Side-chain swaps in a minibinder against a CENP-V/GFA domain protein

Target, a CENP-V/GFA domain-containing protein from Gammaproteobacteria: MPMKMHYKGACSCNHWQLEIKVDKPLSKFNPRVCDCDYCLSHPSRIISDPNMRIELVGAEVFISQTGDQLANFYYCNQCHDLLVVGCHLNGQLRGAVNSDLLHCSDQLDEPIQIQPKLLSSSEKLERWGSLWGVLHGVS

Starting binder, 93 residues: GRRMEERVEIGDDGVKITIRLTLPDGRNRTLKLELRISRRRLLDPGAIAQQMAFPRRFVRGFLSAHGVRDVSHAFQRLDELERELREIARRLQ

Predicted complex (target, then binder):
């Protein structure tokens, strides 16, 4: 029987509460960091897993989309922390978590530098469908 | 077509603001922002200015990243939006 591990976090002002359920300990996740213009202006270490369940509780959110308009970036509208990144796939909101919000974020494995090079829209959607978890608490 | 669109939707529990900014050649050069402000936050002193700082920051960054030097029209539209939010807040009291 799979054991679910349960990790909690919050944005800096505690307005948004975060909970993730995963099949492996945080030490088995390598946060992804990229040097694109967006990530350099919004530093974050993103984790995901297809079996991850992400629950957010809060009310005031700021959402941005740029480029190909496929992914939504969700921020706390009070402290401006990035909460999650999400995309609607097959009627379901899939997402990845800003792991800096997790109370136990120091348990994470070493970050991996990524370069989201010239992936097409379909390649991005396929990648996210295979890597991202299920996101609740935002739309 | 329009280069900047703002939409304010008033609901039971506050407002939803959508901002869409498209640069002339259109392709992969669109910024879309959505801001949700609760009724309680709308009535909080100073909160509207705080809430508008985020869209202003993103619009400035987007225009700068695409080499757009004349930002005055976009900022005038954001100023008008802020005034509209203040009027909405006065009517909710």
């Amino acid at each position: 029987m799979p054991m679910k591990m349960h990790y909690k976090g919050a944005c800096s002002c505690n307005h948004w509460q975060l909970e993730i359920k995963v099949d492996k300990p945080l030490s088995k996740f390598n946060p992804r960091v990229c040097d694109c213009d967006y990530c350099l202006s919004h530093p974050s270490r993103i984790i995901s897993d297809p079996n991850m369940r992400i629950e957010l509780v809060g009310a005031e959110v700021f959402i941005s989309q740029t480029g190909d308009q496929l992914a939504n970036f969700y921020y706390c509208n009070q402290c401006h922390d990035l909460l999650v990144v999400g995309c609607h796939l097959n009627g379901q909101l899939r997402g990845a978590v800003n792991s800096d919000l997790l109370h136990c974020s120091d348990q994470l494995d070493e970050p991996i530098q990524i370069q989201p090079k010239l992936l097409s829209s379909s390649e991005k959607l396929e990648r996210w469908g295979s890597l991202w978890g299920v996101l609740h608490g935002v739309s | 077509g329009r280069r900047m669109e703002e939409r304010v939707e008033i609901g039971d529990d506050g407002v939803k603001i959508t901002i869409r900014l498209t640069l002339p050649d259109g392709r992969n050069r669109t910024l879309k922002l959505e801001l949700r402000i609760s009724r309680r936050r709308l009535l909080d002193p100073g909160a509207i200015a705080q809430q508008m700082a985020f869209p202003r920051r993103f619009v400035r960054g987007f225009l700068s990243a695409h080499g757009v030097r004349d930002v005055s029209h976009a900022f005038q539209r954001l100023d008008e939006l802020e005034r509209e939010l203040r009027e909405i807040a006065r009517r909710l009291q």

The site centred on the target's strand from Val61 to Gln65, which paired with the binder's strand 3. The binder's helix 2 covered the target's Phe62 and Tyr75, and its Arg41 formed a salt bridge with the target's Glu60. All structures and binding effects here, however plausible, were computed rather than measured. Residues belong to the binder unless marked as the target's.

1. L31S replaced a strand 3 leucine that only grazed the target's Gln65. The target was predicted to be held more weakly. No reliable pose emerged, so any reason is a guess, but leucine may have supported the binder's own fold.

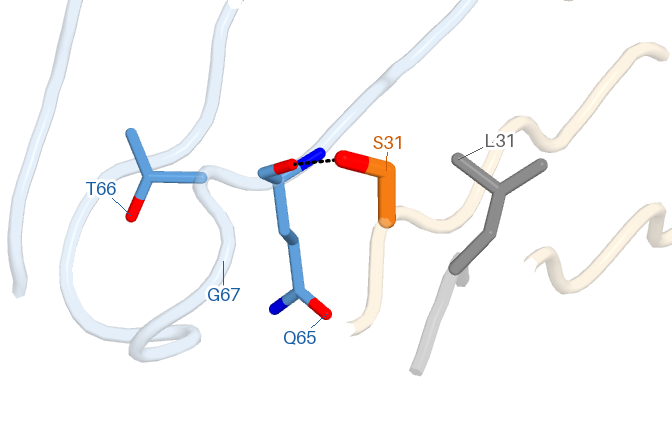
L31S beside target Gln65, Thr66 and Gly67, with the old side chain gray, the new one orange and target residues blue. Only one of the repeated predictions is pictured each time, with dashes for its possible hydrogen bonds; the text follows the consensus of the predictions, so the two can differ.

2. I37L+A65S changed a loop isoleucine that brushed the target's Glu60 and Asn77, and a helix 2 alanine with no lasting contact. Predicted affinity was roughly maintained. Both new residues stayed just as peripheral, which probably explains the tie.

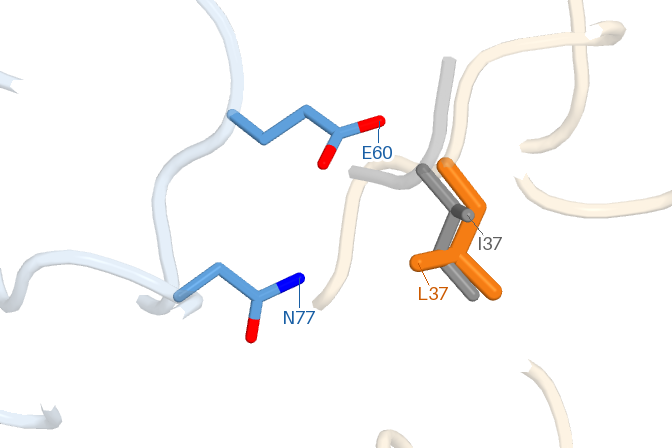
I37L with target Glu60 and Asn77.

3. N28P+L35R altered strand 3, where Asn28 skimmed the target's Gly67 and Asp68 and Leu35 rested on its Phe62. Under these swaps, modelled binding was worse, and the pose was uncertain. Proline could have disturbed the strand, or arginine could have put a charge in a greasy spot.

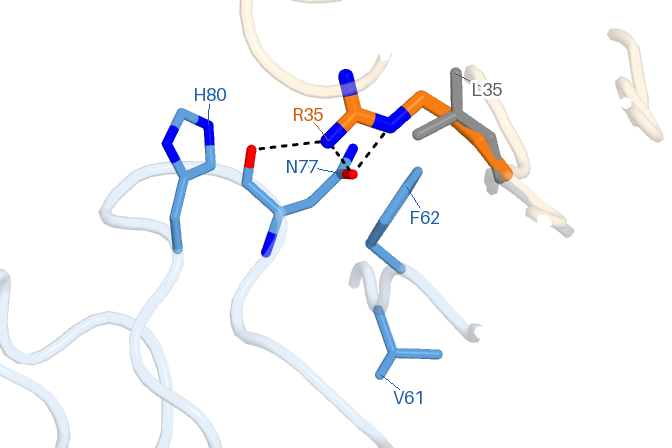
L35R with target Val61, Phe62, Asn77 and His80.

4. Q50N+F58Q+G61A reworked helix 2. Gln50 had barely reached the target's Gln78, Phe58 had packed against its Phe62, Ser64 and Tyr75, and Gly61 had no steady partner. The target was predicted to be held far more tightly, making this mutant the current lead. Asn50 hydrogen-bonded to the target's Gln78 backbone and, through its own backbone, to target His80. Gln58 hydrogen-bonded to the target's Tyr38 and Ser64, while Ala61 packed on that tyrosine. Anchoring both ends of this stretch probably helped, as may alanine's preference for helices, but no swap was isolated.

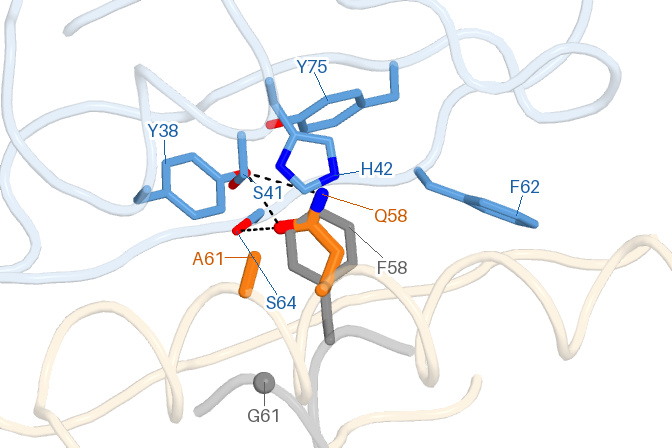
F58Q+G61A with target Tyr38, Phe62, Ser64 and Tyr75.

5. L35Y+Q51L changed two residues lying on the target's Phe62, with Gln51 also bonding to the target's Asn77 backbone. Computed affinity was about the same. Both replacements kept the ring contact, while position 51 lost its hydrogen bond. Tyrosine and leucine apparently offered adequate nonpolar cover.

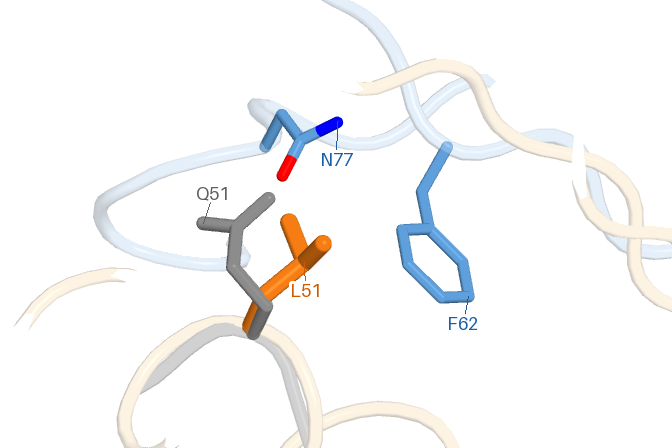
Q51L with target Phe62 and Asn77.

6. S64R replaced a helix 2 serine that hardly met the target's Asp37. Predicted binding was essentially unaffected. The arginine found no steady partner, suggesting that a nearby acid does not guarantee a salt bridge.

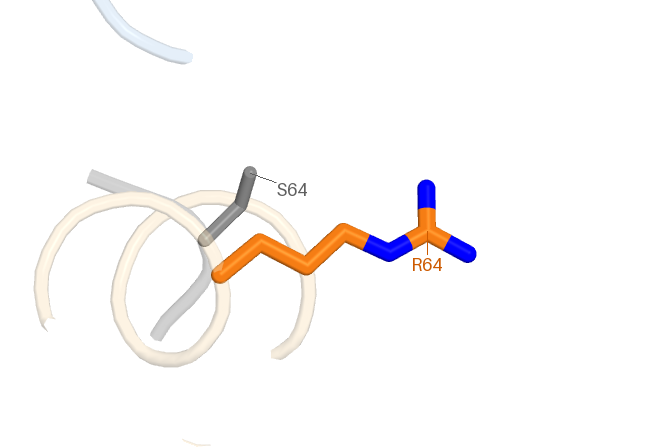
S64R, with no target residue close enough to draw.

7. T30K+K32S+N50P involved Thr30, whose backbone bonded to the target's Gln69; Lys32, which paired with target Gln65 and leaned on Gln69; and Asn50, which bonded to target Gln78 and His80. The modelled hold on the target was much weaker. Lys30 and Ser32 kept their backbone bonds and added others, but Pro50 lost contact. Proline has neither a backbone NH nor a polar side chain, making it the likeliest culprit, though it was not tested alone.

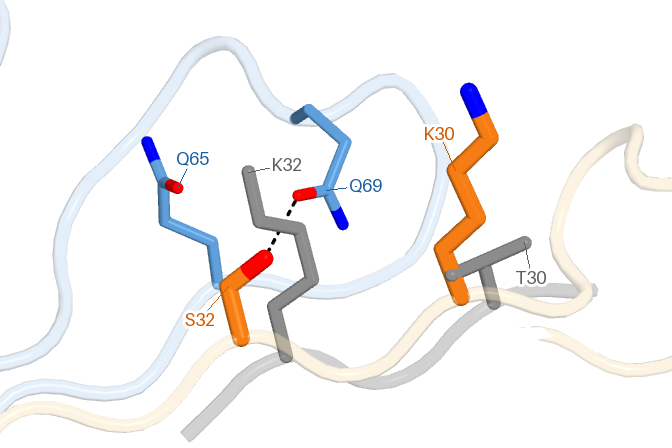
K32S and T30K with target Gln65 and Gln69.

8. E34I changed a strand 3 glutamate paired, backbone to backbone, with the target's Ile63. Predicted affinity increased, and this became the current lead. The pairing persisted, and Arg36 regained a backbone bond to the target's Val61 that mutant 4 had lost. Isoleucine branches at its beta carbon and favors strands, so it may have steadied this edge.

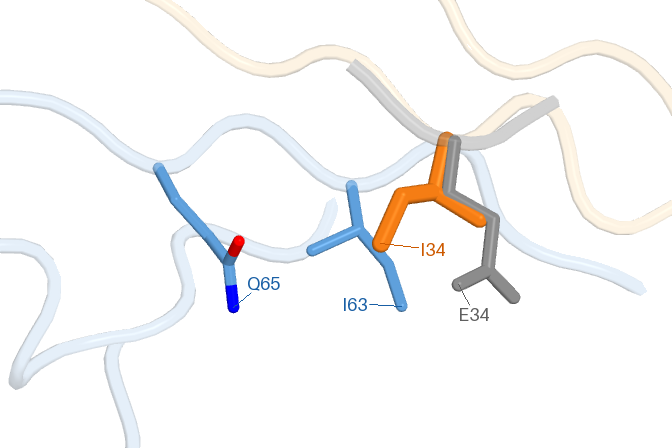
E34I with target Ile63 and Gln65.

9. K32R+L35A altered the lysine beside the target's Gln65 and Gln69 and the leucine on its Phe62. Computed binding was worse. Arg32 added a hydrogen bond to target Gln65 and Ala35 still reached the ring, but Arg36 lost its pairing with target Val61. The smaller residue at 35 plausibly left the interface underfilled.

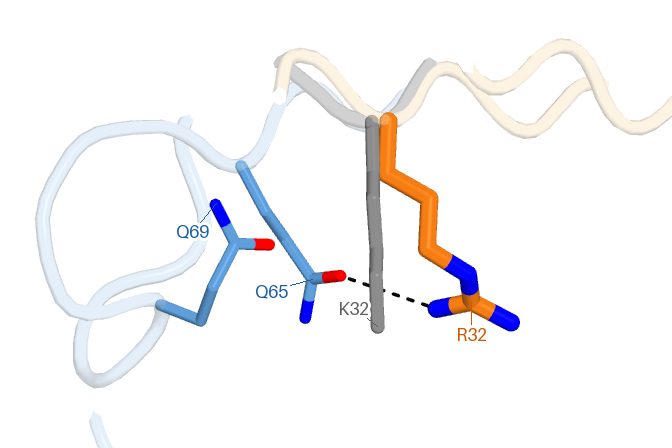
K32R with target Gln65 and Gln69.

10. K32R alone replaced that same lysine, paired with the target's Gln65 and resting on its Gln69. The target was expected to be held about equally tightly. Arginine exchanged the packing for a hydrogen bond to target Gln65, apparently an even trade, which pointed to L35A as the previous mutant's problem.

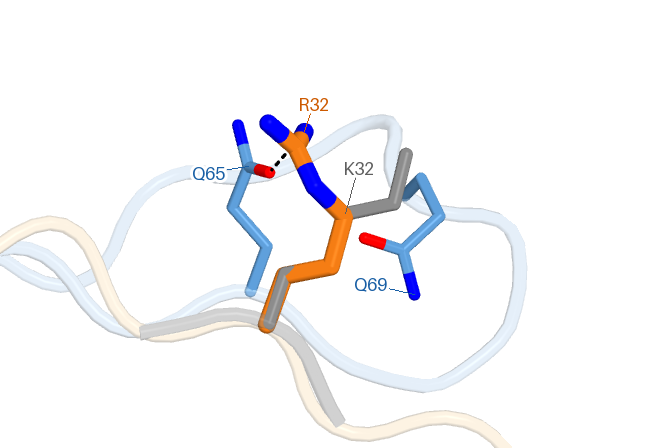
K32R as a single swap, with target Gln65 and Gln69.

11. R36L+F54H+S64Y changed Arg36, which met the target's Val61, Ile63 and Ser139; Phe54, nestled against its Phe62, Tyr75 and His80; and Ser64, barely touching its Asp37. Predicted affinity decreased sharply. Leu36 kept the strand pairing but lost the hydrogen bond to target Ser139. His54 bonded to target His80 but left Tyr75, and Tyr64 made no lasting contact. A more polar ring may have suited the aromatic patch poorly, although the blame could be shared.

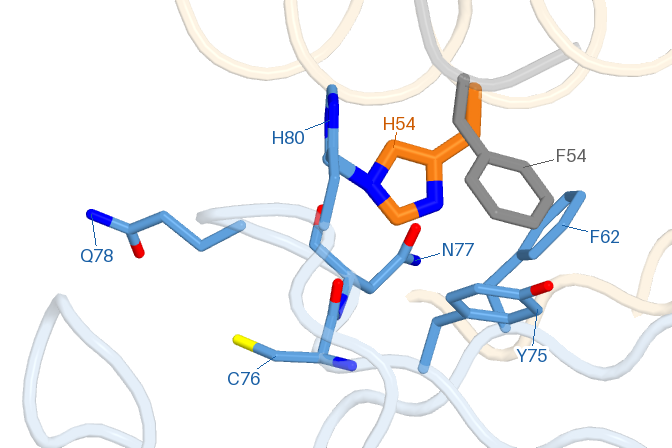
F54H with target Phe62, Tyr75, Asn77 and His80.

12. K32R+R57L combined the swap beside the target's Gln65 and Gln69 with replacement of a helix 2 arginine that packed on the target's His80 and bonded to its backbone. Modelled binding was far worse. Arg32 kept the strand pairing, Leu57 made no steady contact, and Asn50 lost its hydrogen bonds. Since K32R alone had been neutral, leucine was implicated, perhaps by shifting how the helix sat.

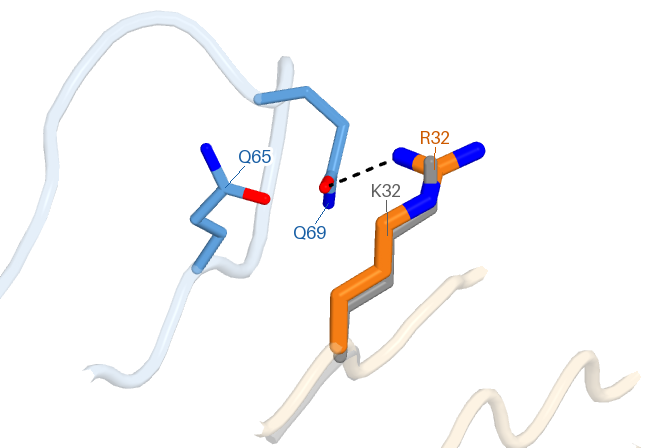
K32R from this pair of swaps, with target Gln65 and Gln69.

13. L35A alone shortened the leucine on the target's Phe62. The predicted grip was much weaker. Alanine still touched the ring, but Arg36 again lost its pairing with target Val61. A methyl group was probably too little to fill this space.

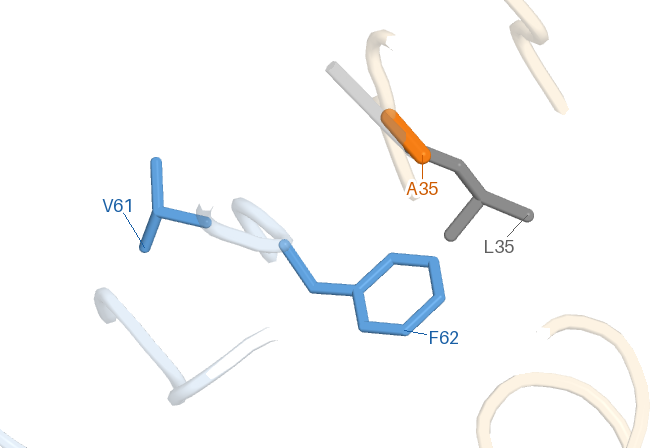
L35A with target Val61 and Phe62.

14. I37L+R57T changed Ile37, by now packed on the target's Glu60, and Arg57, which engaged its His80. Computed affinity increased, and both swaps entered the current lead. Leu37 reached the target's Glu60, Phe62 and Asn77, while Thr57 had no steady contact, so the arginine's contacts were evidently dispensable. Leucine's wider packing may have helped, but I37L had brought no gain in mutant 2, on a different background, and neither swap was isolated.

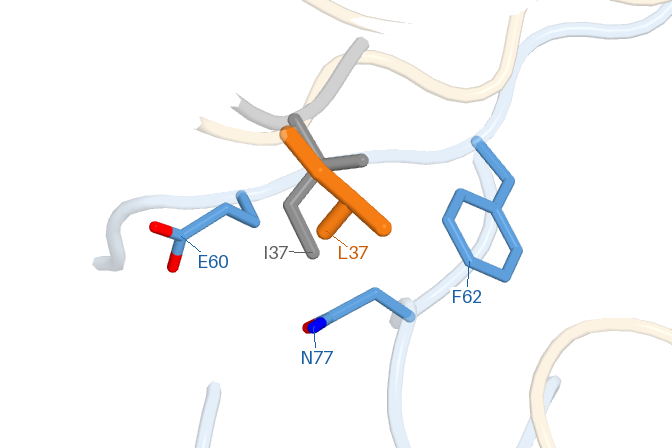
I37L with target Glu60, Phe62 and Asn77.

15. L35I put an isomer in place of the leucine against the target's Phe62. Predicted binding was far worse. Isoleucine still packed on the ring, and the contacts did not explain the drop. Branching nearer the backbone may have fitted badly here.

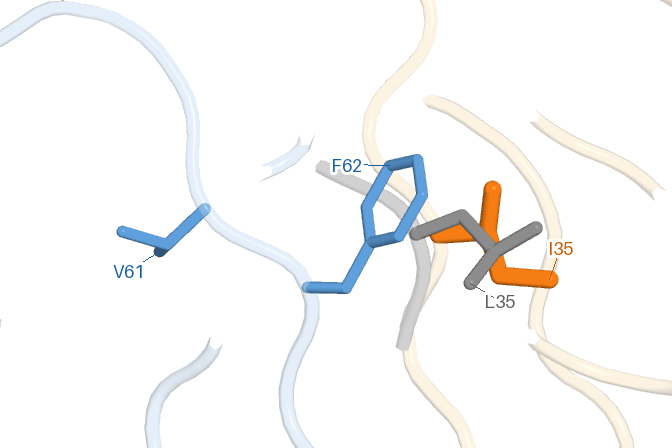
L35I with target Val61 and Phe62.

16. R36Q+S38T+Q58H replaced Arg36, bonded to the target's Val61 and Ser139; Ser38, which grazed its Glu60; and Gln58, bonded to its Ser64. The target was predicted to be held far more weakly. Gln36 bonded to target Val61 and Asn77, Thr38 bonded to target Glu60, and His58 packed on target Phe62 and Tyr75. However, the backbone pairing at 36, the bonds to target Ser139 and Ser64, and Leu37's packing all disappeared, which probably outweighed the gains.

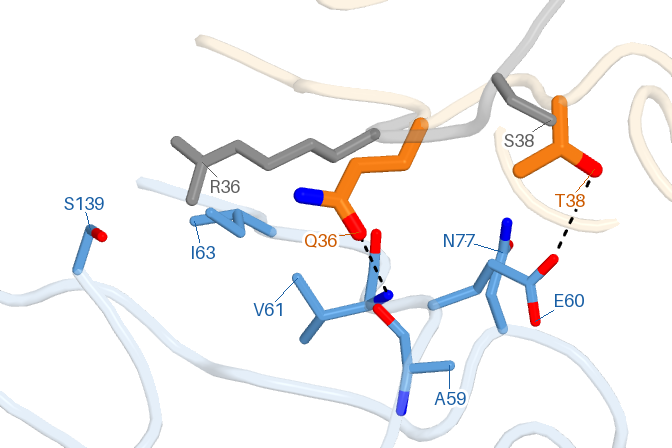
R36Q and S38T with target Glu60, Val61, Asn77 and Ser139.

17. L37F enlarged the loop leucine tucked against the target's Glu60, Phe62 and Asn77. Modelled affinity decreased. Phenylalanine only brushed target Glu60, suggesting that the rigid ring could not settle into leucine's niche.

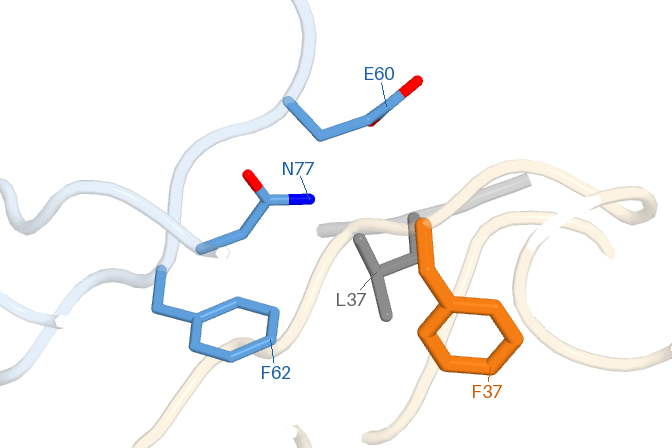
L37F with target Glu60, Phe62 and Asn77.

18. R41S+N50R changed the helix 1 arginine salt-bridged to the target's Glu60 and the asparagine bonded to its Gln78 and His80. Predicted binding was much worse. Ser41 scarcely reached the glutamate, and Arg50 kept only the backbone bond to target His80. Losing either the charge pair or asparagine's short-range hydrogen bond could have been responsible.

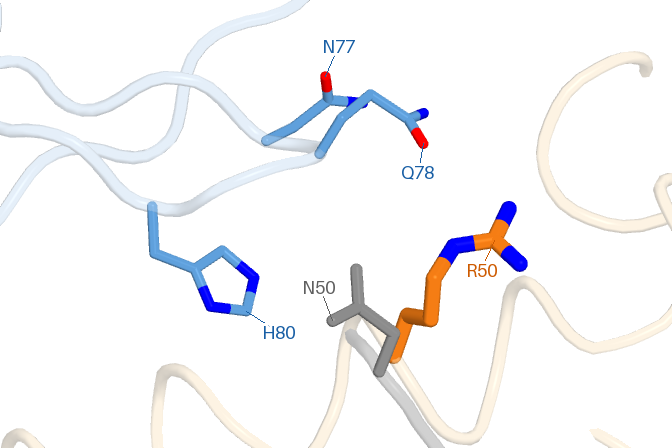
N50R with target Asn77, Gln78 and His80.

The best design overall was mutant 14, carrying E34I+I37L+Q50N+R57T+F58Q+G61A. It was predicted to bind far better than the starting binder, with a confidently modelled interface.

Final sequence: GRRMEERVEIGDDGVKITIRLTLPDGRNRTLKLILRLSRRRLLDPGAIANQMAFPRTQVRAFLSAHGVRDVSHAFQRLDELERELREIARRLQ

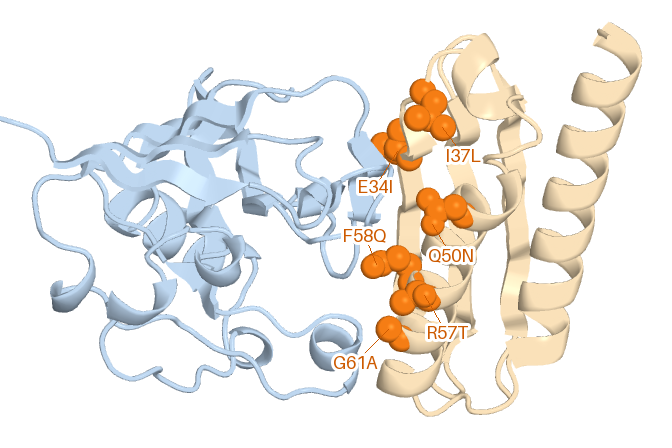
The final complex, with the target pale blue, the binder pale orange and side chains that differ from the start as orange spheres.

For this target, the predictions favored backbone pairing from binder positions 32, 34 and 36 to the target's Gln65, Ile63 and Val61, with a strand-forming isoleucine at 34 and either lysine or arginine at 32. Around the target's Phe62 they favored leucine at 35 and 37 and phenylalanine at 54. Tyrosine at 35 was tolerated alongside Q51L.

At the rim, they favored Arg41 facing the target's Glu60, Arg36 reaching its Ser139, Asn50 beside its Gln78 and Gln58 bonding to its Ser64, together with Thr57 and Ala61, although all of this came from combined swaps. The clearest things to avoid were alanine or isoleucine at 35, phenylalanine at 37 and serine at 31, with leucine at 57 and proline at 50 also suspect.